Reshaping a nanobody against UPF0102 protein A2297_09190

A phenylalanine stands out from a helix of the bacterial UPF0102 protein A2297_09190, with a lysine one turn away on either side. This protein is our target, and the binder is a nanobody that covers the aromatic ring.

Target sequence: MVYYKKEVGKQGEDEAARYLRENGYEITDRNFRTRFGEIDIVALENKDIVFVEVKKRNNSSFGTAQAAVDFRKQGKLVKMAFQYIKSKNCGGANFRFDVLAISNGNIELIKNAFSARRGSYY

Starting nanobody: QVQLVETGGGLVQPGGSLRLSCTASGFTFSENVMTWYRQAPGKQRELVAVIDAEDGIANYTDSVRGRFTISRDNTKNMVYLQMNSLKPEDTAVYYCNVAGSDSWGQGTQVTVSS

The two are predicted to dock like this:
């Protein structure tokens, strides 16, 4: 399964990092390599470890629904999260997955993207 | 080929408990992250819980944290979901899976109704 981290490039990831910091996230790592791929951004929010995937959106609709049904990609992200947790020896911490979608200068942060169907993640 | 069989669902009142079981085959169970998903009527399948292969570290979606516990038995190739303090919004078909797979079992129905 191909991981699409390169779709937004360095400039998009820098913009995502600034947005996350402005919204109360503390960035702890960027471009963290695992054997399953690379994690775009790792951050803390209220003591949760947050793995953020930065995506370029091809239309104005939210990409969360498409991401929520791609179970192979979710599985790879979960494996990468556990590799990060082991490498940083932080196995007692809660973690989650967020998606930050960028479209023509517009940014949408979708919290708990693997559970986006609940409507509370905007 | 990956094969997954979920059992243990049923009808339960709010506040009740259920223990789901999943028997897995067709892959090296002890080396793989295992997951539980659920799908409520009219909704997309959502990730509920995950458990790592090596050290058994687990994680949960916020709506079930503190109420559900995922566990595994690598000697039996089984993964479990202990569900406590059940709520009507937990009503769904529950599926186990191995991370990275798009092969699914039939799931097991959990219905929480007063």
């Amino acid at each position: 399964m191909v991981y699409y981290k390169k779709e937004v490039g360095k400039q998009g990831e820098d913009e995502a990092a600034r947005y996350l910091r402005e919204n109360g996230y503390e960035i702890t790592d960027r471009n963290f390599r695992t054997r399953f791929g690379e994690i775009d951004i790792v951050a803390l929010e209220n003591k949760d470890i947050v793995f953020v995937e930065v995506k370029k959106r091809n239309n104005s609709s939210f990409g969360t629904a498409q991401a929520a049904v791609d179970f192979r990609k979710q599985g790879k992200l979960v494996k990468m999260a556990f590799q990060y947790i082991k490498s940083k020896n932080c196995g007692g911490a809660n973690f989650r997955f967020d998606v930050l979608a960028i479209s023509n200068g517009n940014i949408e942060l979708i919290k708990n993207a693997f559970s986006a169907r609940r409507g509370s993640y905007y | 080929q990956v094969q997954l069989v979920e059992t243990g669902g049923g009808l339960v009142q709010p506040g009740g408990s259920l223990r789901l079981s999943c028997t897995a085959s067709g892959f090296t169970f002890s080396e793989n992250v295992m997951t539980w998903y659920r799908q409520a009527p009219g909704k997309q399948r959502e990730l509920v819980a995950v458990i790592d292969a090596e050290d058994g570290i687990a994680n949960y979606t916020d709506s079930v944290r503190g109420r559900f516990t995922i566990s595994r038995d690598n000697t039996k190739n089984m993964v479990y979901l202990q569900m406590n303090s059940l709520k009507p919004e937990d009503t769904a078909v529950y599926y186990c899976n191995v991370a990275g797979s798009d092969s699914w079992g039939q799931g097991t129905q959990v219905t929480v109704s007063s």

None of these nanobodies has been made or assayed, so every structure and binding effect is a prediction. Residues are numbered sequentially along each chain, not by an antibody scheme. Each mutant is built on and compared with the parent, the best design up to that point.

Binder V33, in CDR1, rests against that phenylalanine, target F82. What does V33G do?

Prediction: Affinity decreases sharply, and no reliable binding pose emerges. Glycine probably leaves part of the ring uncovered and may also loosen the loop.

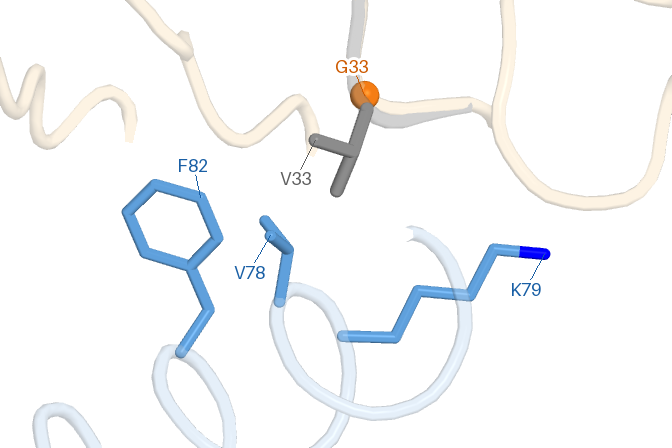
V33G overlaid on the parent's pose near target V78, K79 and F82, with the old side chain gray, the new residue orange and target residues blue. The close-ups each come from a single predicted structure, whose polar contacts are dashed; only those that persist from model to model count as bonds in the text.

Binder E54, in CDR2, forms a salt bridge with target K86, while G100, in CDR3, grazes target F71, R72 and G75. How does E54Y+G100Q fare?

Prediction: There is a large decrease in affinity, with no dependable pose. Losing the charge pair or crowding CDR3 could each be responsible.

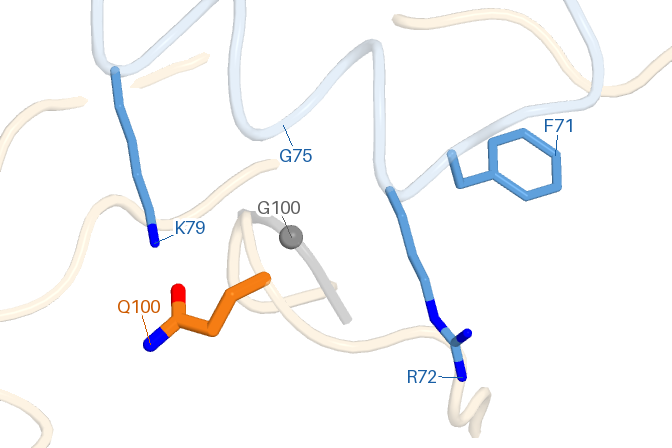
G100Q overlaid on the parent's pose beside target F71, R72, G75 and K79.

Binder I57, in CDR2, lies against target F82. What follows from I57L, which moves a side-chain branch?

Prediction: Affinity increases, and this mutant becomes the parent. L57 keeps the contact with target F82 and also reaches target G91, suggesting that leucine's shape fits this edge of the site better.

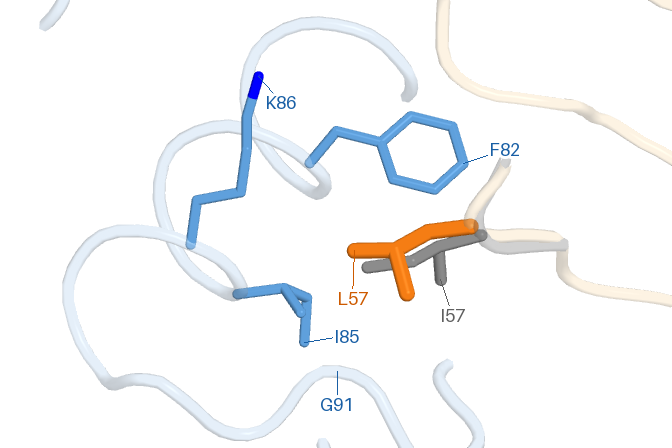
I57L with target F82, I85, K86 and G91.

Binder G100 sits lightly against the target helix, and its neighbour S101 skims target F71. What about G100D+S101T?

Prediction: Affinity decreases greatly. D100 meets target G75 and forms a salt bridge with target K79, while T101 only brushes target R72. The backbone of binder A99 loses its hydrogen bond to that same lysine, which may outweigh the new bridge.

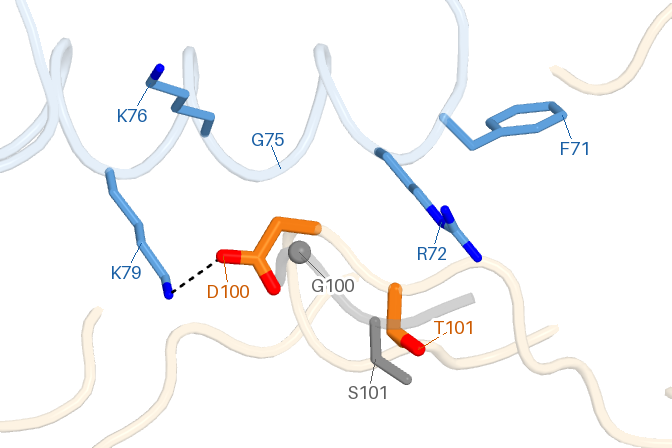
G100D+S101T with target F71, R72, G75, K76 and K79.

What if that lightly touching glycine is changed on its own, as G100D?

Prediction: Again affinity decreases greatly, so the threonine is not needed for the loss. D100 contacts target R72 and G75 and pairs with target K79, but binder A99 again loses its hydrogen bond. In this parent, aspartate seems to disturb how the loop sits.

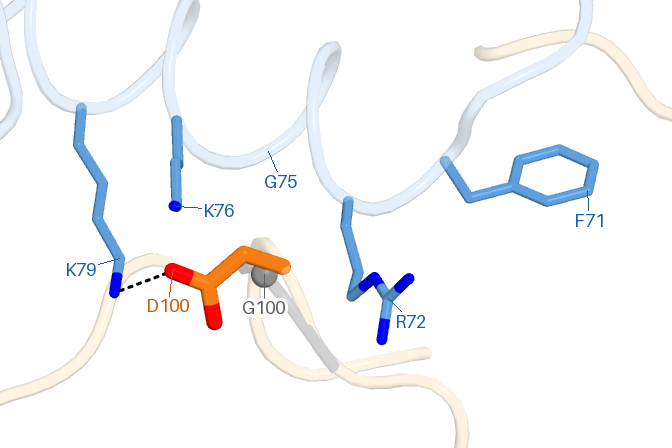
G100D with target F71, R72, G75, K76 and K79.

How does the opposite charge, G100R, do where the glycine grazes target F71, R72 and G75?

Prediction: A steep decrease in affinity follows, and the binder cannot be placed with confidence. A long positive side chain probably suits neither the space nor the nearby target R72 and K79.

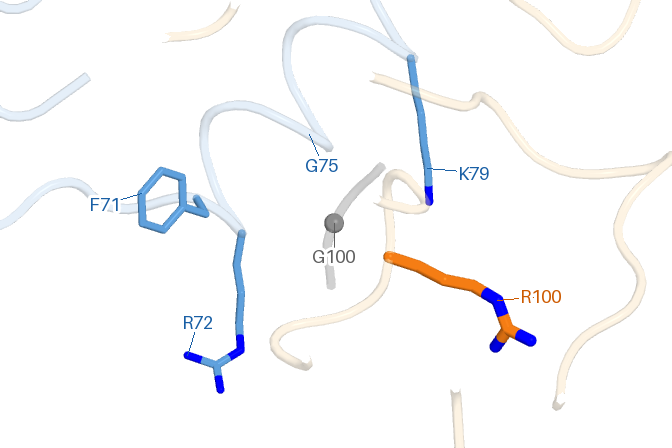
G100R overlaid on the parent's pose beside target F71, R72, G75 and K79.

Binder D52, in CDR2, touches target F82 and makes a salt bridge with target K86. What comes of changing it along with the glycine, in D52S+G100R?

Prediction: Affinity decreases sharply, with no trustworthy pose. G100R does this alone, so the serine's own effect stays hidden.

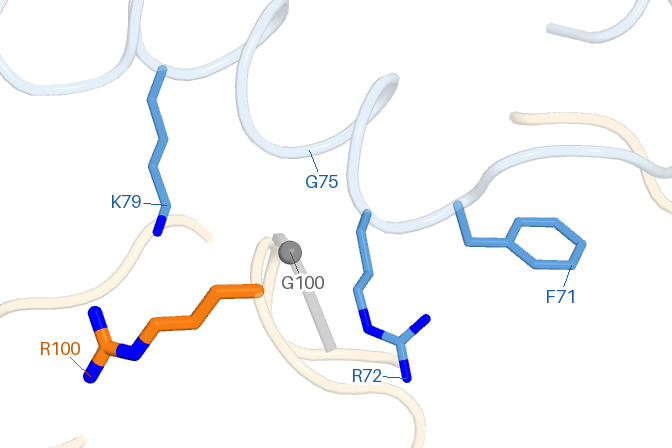
G100R from the double mutant, overlaid on the parent's pose near target F71, R72, G75 and K79.

D52Y puts an aromatic ring in place of the aspartate that meets target F82 and K86. Which way does it go?

Prediction: The decrease in affinity is large, and the pose is unresolved. Tyrosine cannot make the salt bridge and may be too bulky here.

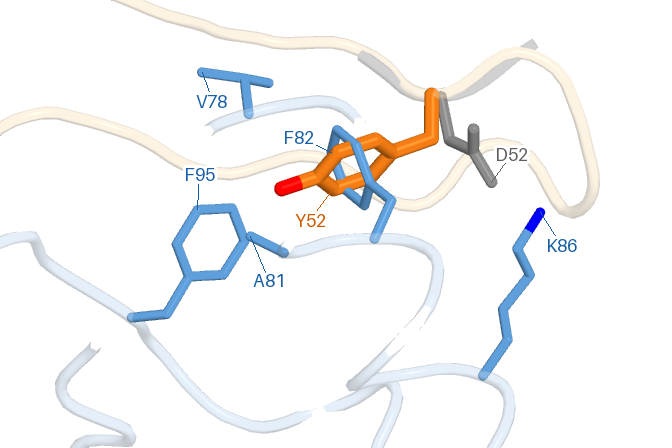
D52Y overlaid on the parent's pose among target V78, A81, F82, K86 and F95.

In CDR3, binder D102 leans on target R72, close to where G100 skims the helix. What is the effect of G100K+D102G?

Prediction: Affinity decreases steeply. K100 lands near the like charge of target K79, and G102 hardly reaches target F71 and R72. Binder Q44, E54 and A99 also lose their respective links to target V69, K86 and K79. Repulsion and lost packing may both contribute.

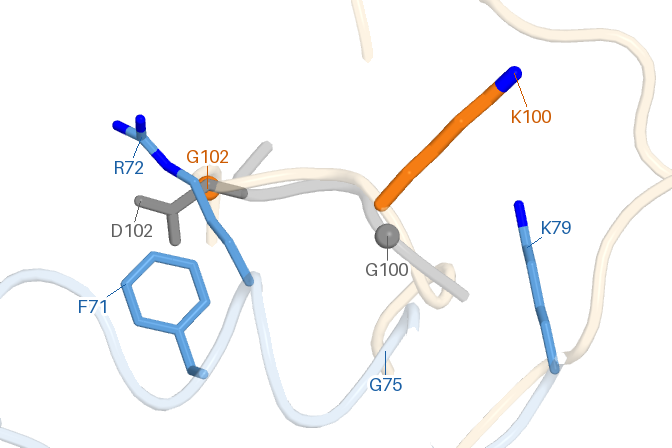
G100K+D102G with target F71, R72, G75 and K79.

In CDR2, binder D55 has marginal contact with target K86, as binder A58 does with target F82. What happens with D55G+A58T?

Prediction: Affinity increases greatly, making this the new parent. G55 has no lasting target contact and T58 still only brushes target F82. Around them, binder V33, D52 and L57 gain packing on target K79, K86 and I85 respectively, while L57 leaves target G91. The loop may settle better against the helix, though neither edit can be credited separately.

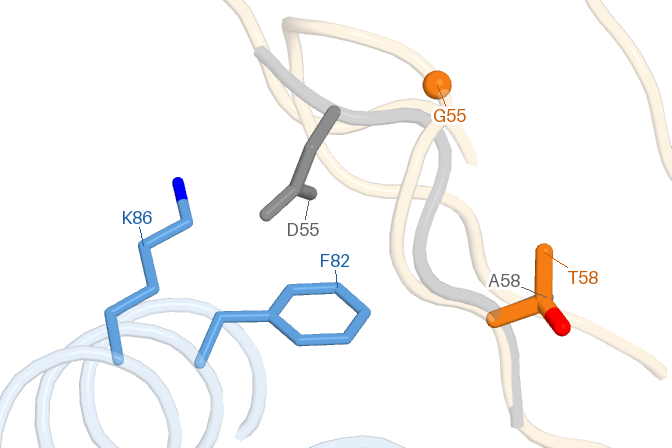
D55G+A58T with target F82 and K86.

Binder I51 scarcely meets target F82, and binder S101 now grazes target R72. How do the larger side chains of I51F+S101W fare?

Prediction: Affinity decreases. F51 makes no consistent target contact, and W101 only skims target F71. Binder D102 gains contact with that ring, but V33, D52 and A99 lose packing on target K79, K86 and G75 respectively. The added bulk seems to unsettle its neighbours.

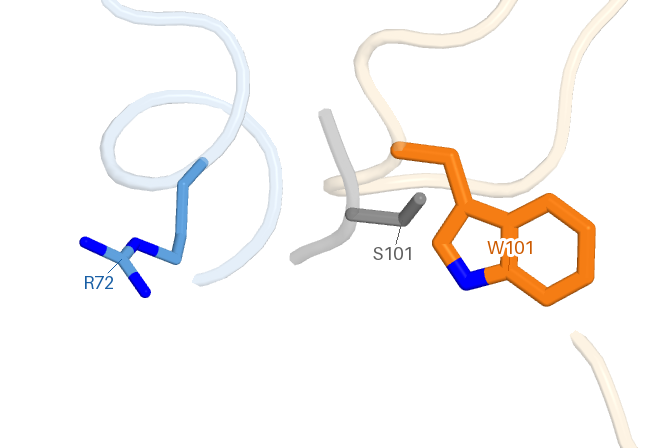
S101W with target R72.

Binder V50, in CDR2, nestles against target V78 and F82, while S101 stays at the fringe by target R72. What does V50L+S101K bring?

Prediction: It brings a large decrease in affinity. L50 additionally reaches target F95 and K101 brushes target F71, but the pose shifts. Despite some new contacts elsewhere, binder Y37 loses its hydrogen bond to target Q74, and binder R45 and D52 lose packing on target F71 and K86. Leucine may push the binder out of place.

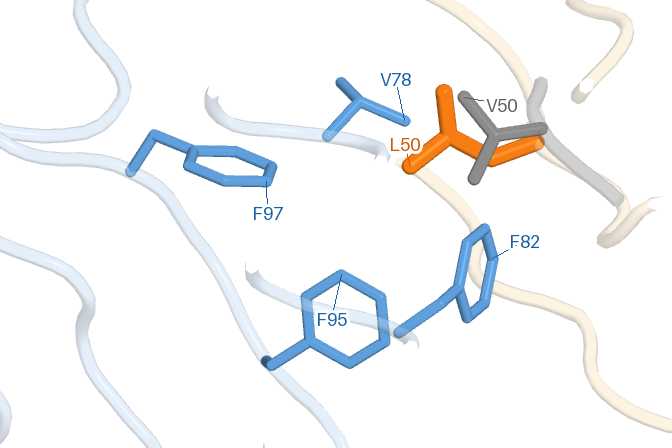
V50L with target V78, F82, F95 and F97.

Binder D52 now lies against both target F82 and K86, keeping its salt bridge. What if it is shortened by D52A?

Prediction: Affinity decreases. A52 still touches target F82 but no longer engages target K86, which suggests that the aspartate's hold on the lysine matters.

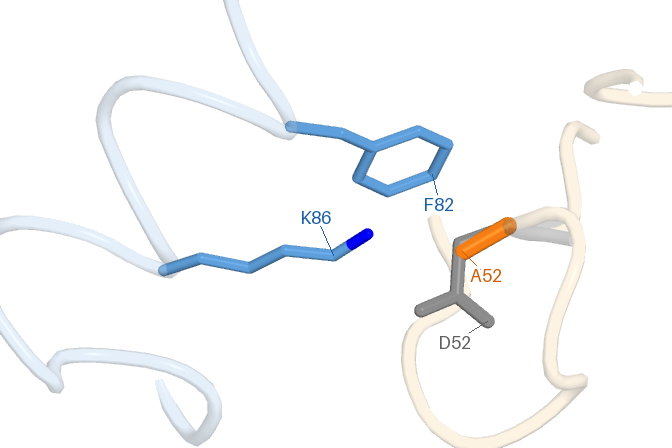
D52A with target F82 and K86.

In the current parent, binder G100 lightly contacts target R72, G75, K76 and K79. What does G100D do in this setting?

Prediction: Affinity is essentially unchanged, and the parent is kept. D100 pairs with target K79 and makes a backbone hydrogen bond to target R72. This time no other contact is lost, which may explain why the earlier penalty disappears.

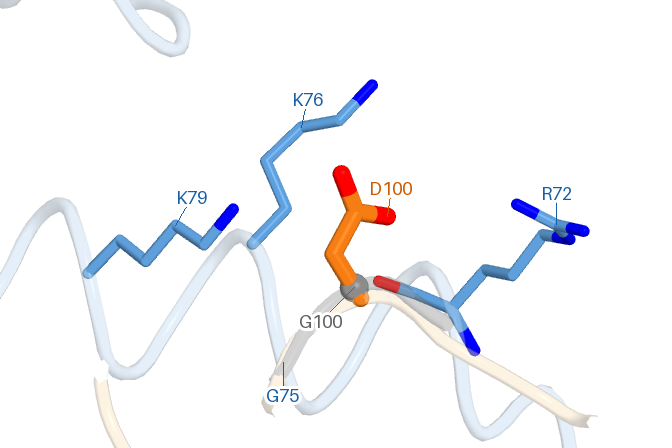
G100D with target R72, G75, K76 and K79.

Binder N59, in CDR2, rests on target F95 and hydrogen bonds to its backbone, while D52 holds target F82 and K86. How does D52T+N59Y turn out?

Prediction: Affinity decreases sharply, leaving no convincing pose. Each edit replaces a well-placed polar group, so either could be the cause.

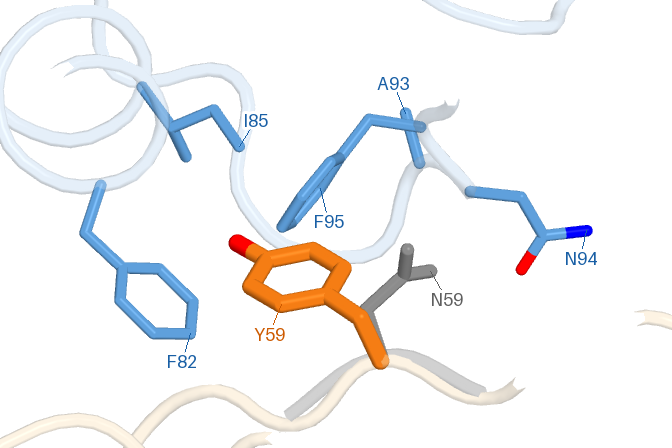
N59Y overlaid on the parent's pose near target F82, I85, A93, N94 and F95.

What does V50L do alone, replacing the valine that sits on target V78 and F82?

Prediction: A large decrease in affinity occurs even without S101K. L50 adds target F95 and binder V33 gains target V78, but the pose shifts, and binder R45 and D52 again lose packing on target F71 and K86. One extra carbon appears to overfill this spot.

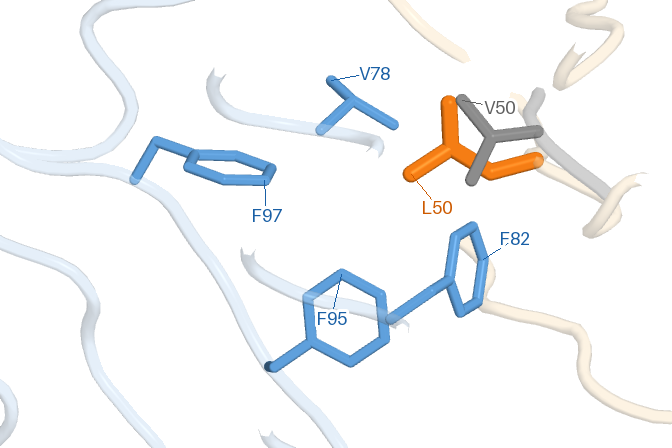
V50L alone with target V78, F82, F95 and F97.

With binder N59 bonded to the backbone of target F95 and binder D102 against target R72, what results from N59D+D102Y?

Prediction: Affinity decreases greatly, and the binder adopts a different pose. D59 now touches target F82, and Y102 lies on target N46 and D48. Aspartate lacks asparagine's side-chain hydrogen bond donor, and tyrosine removes a negative charge near the target arginine, but the contacts do not show which matters more.

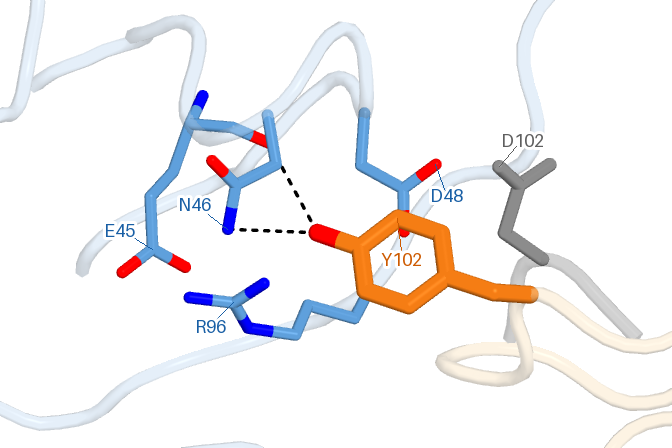
D102Y, with the parent overlaid on the new pose, near target E45, N46, D48 and R96.

The best design overall is D55G+I57L+A58T, whose predicted affinity is far above that of the start.

Final nanobody: QVQLVETGGGLVQPGGSLRLSCTASGFTFSENVMTWYRQAPGKQRELVAVIDAEGGLTNYTDSVRGRFTISRDNTKNMVYLQMNSLKPEDTAVYYCNVAGSDSWGQGTQVTVSS

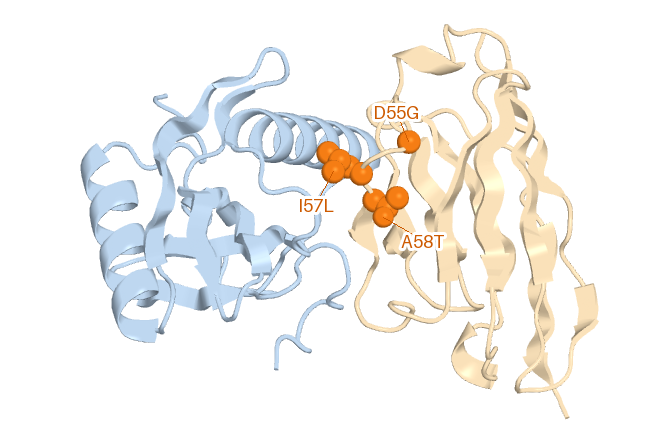
The final complex, with the target pale blue, the binder pale orange and the side chains that differ from the start as orange spheres.

The predictions favor a binder that surrounds target F82 with closely fitted aliphatic side chains: valine at 33 and 50, and leucine at 57. They favor acidic D52 and, less directly tested, E54 facing target K86, along with N59 bonded to the backbone of target F95. G55 and T58 are favored as a pair, apparently for how they arrange CDR2. The modelled interface also rests on framework residues that no mutant probes: Y37, R45 and W104 around target F71, L47 on target F114 and R65 on target N94.

In CDR3, the predictions favor keeping small A99 and G100 against the helix and D102 beside target R72. Aspartate at 100 is at best neutral, depending on the parent. They argue against positive charge at 100, extra bulk at 50, removing the side chain at 33 and giving up the acid at 52. On this target, a new contact is not expected to help if it displaces those already holding the binder in place.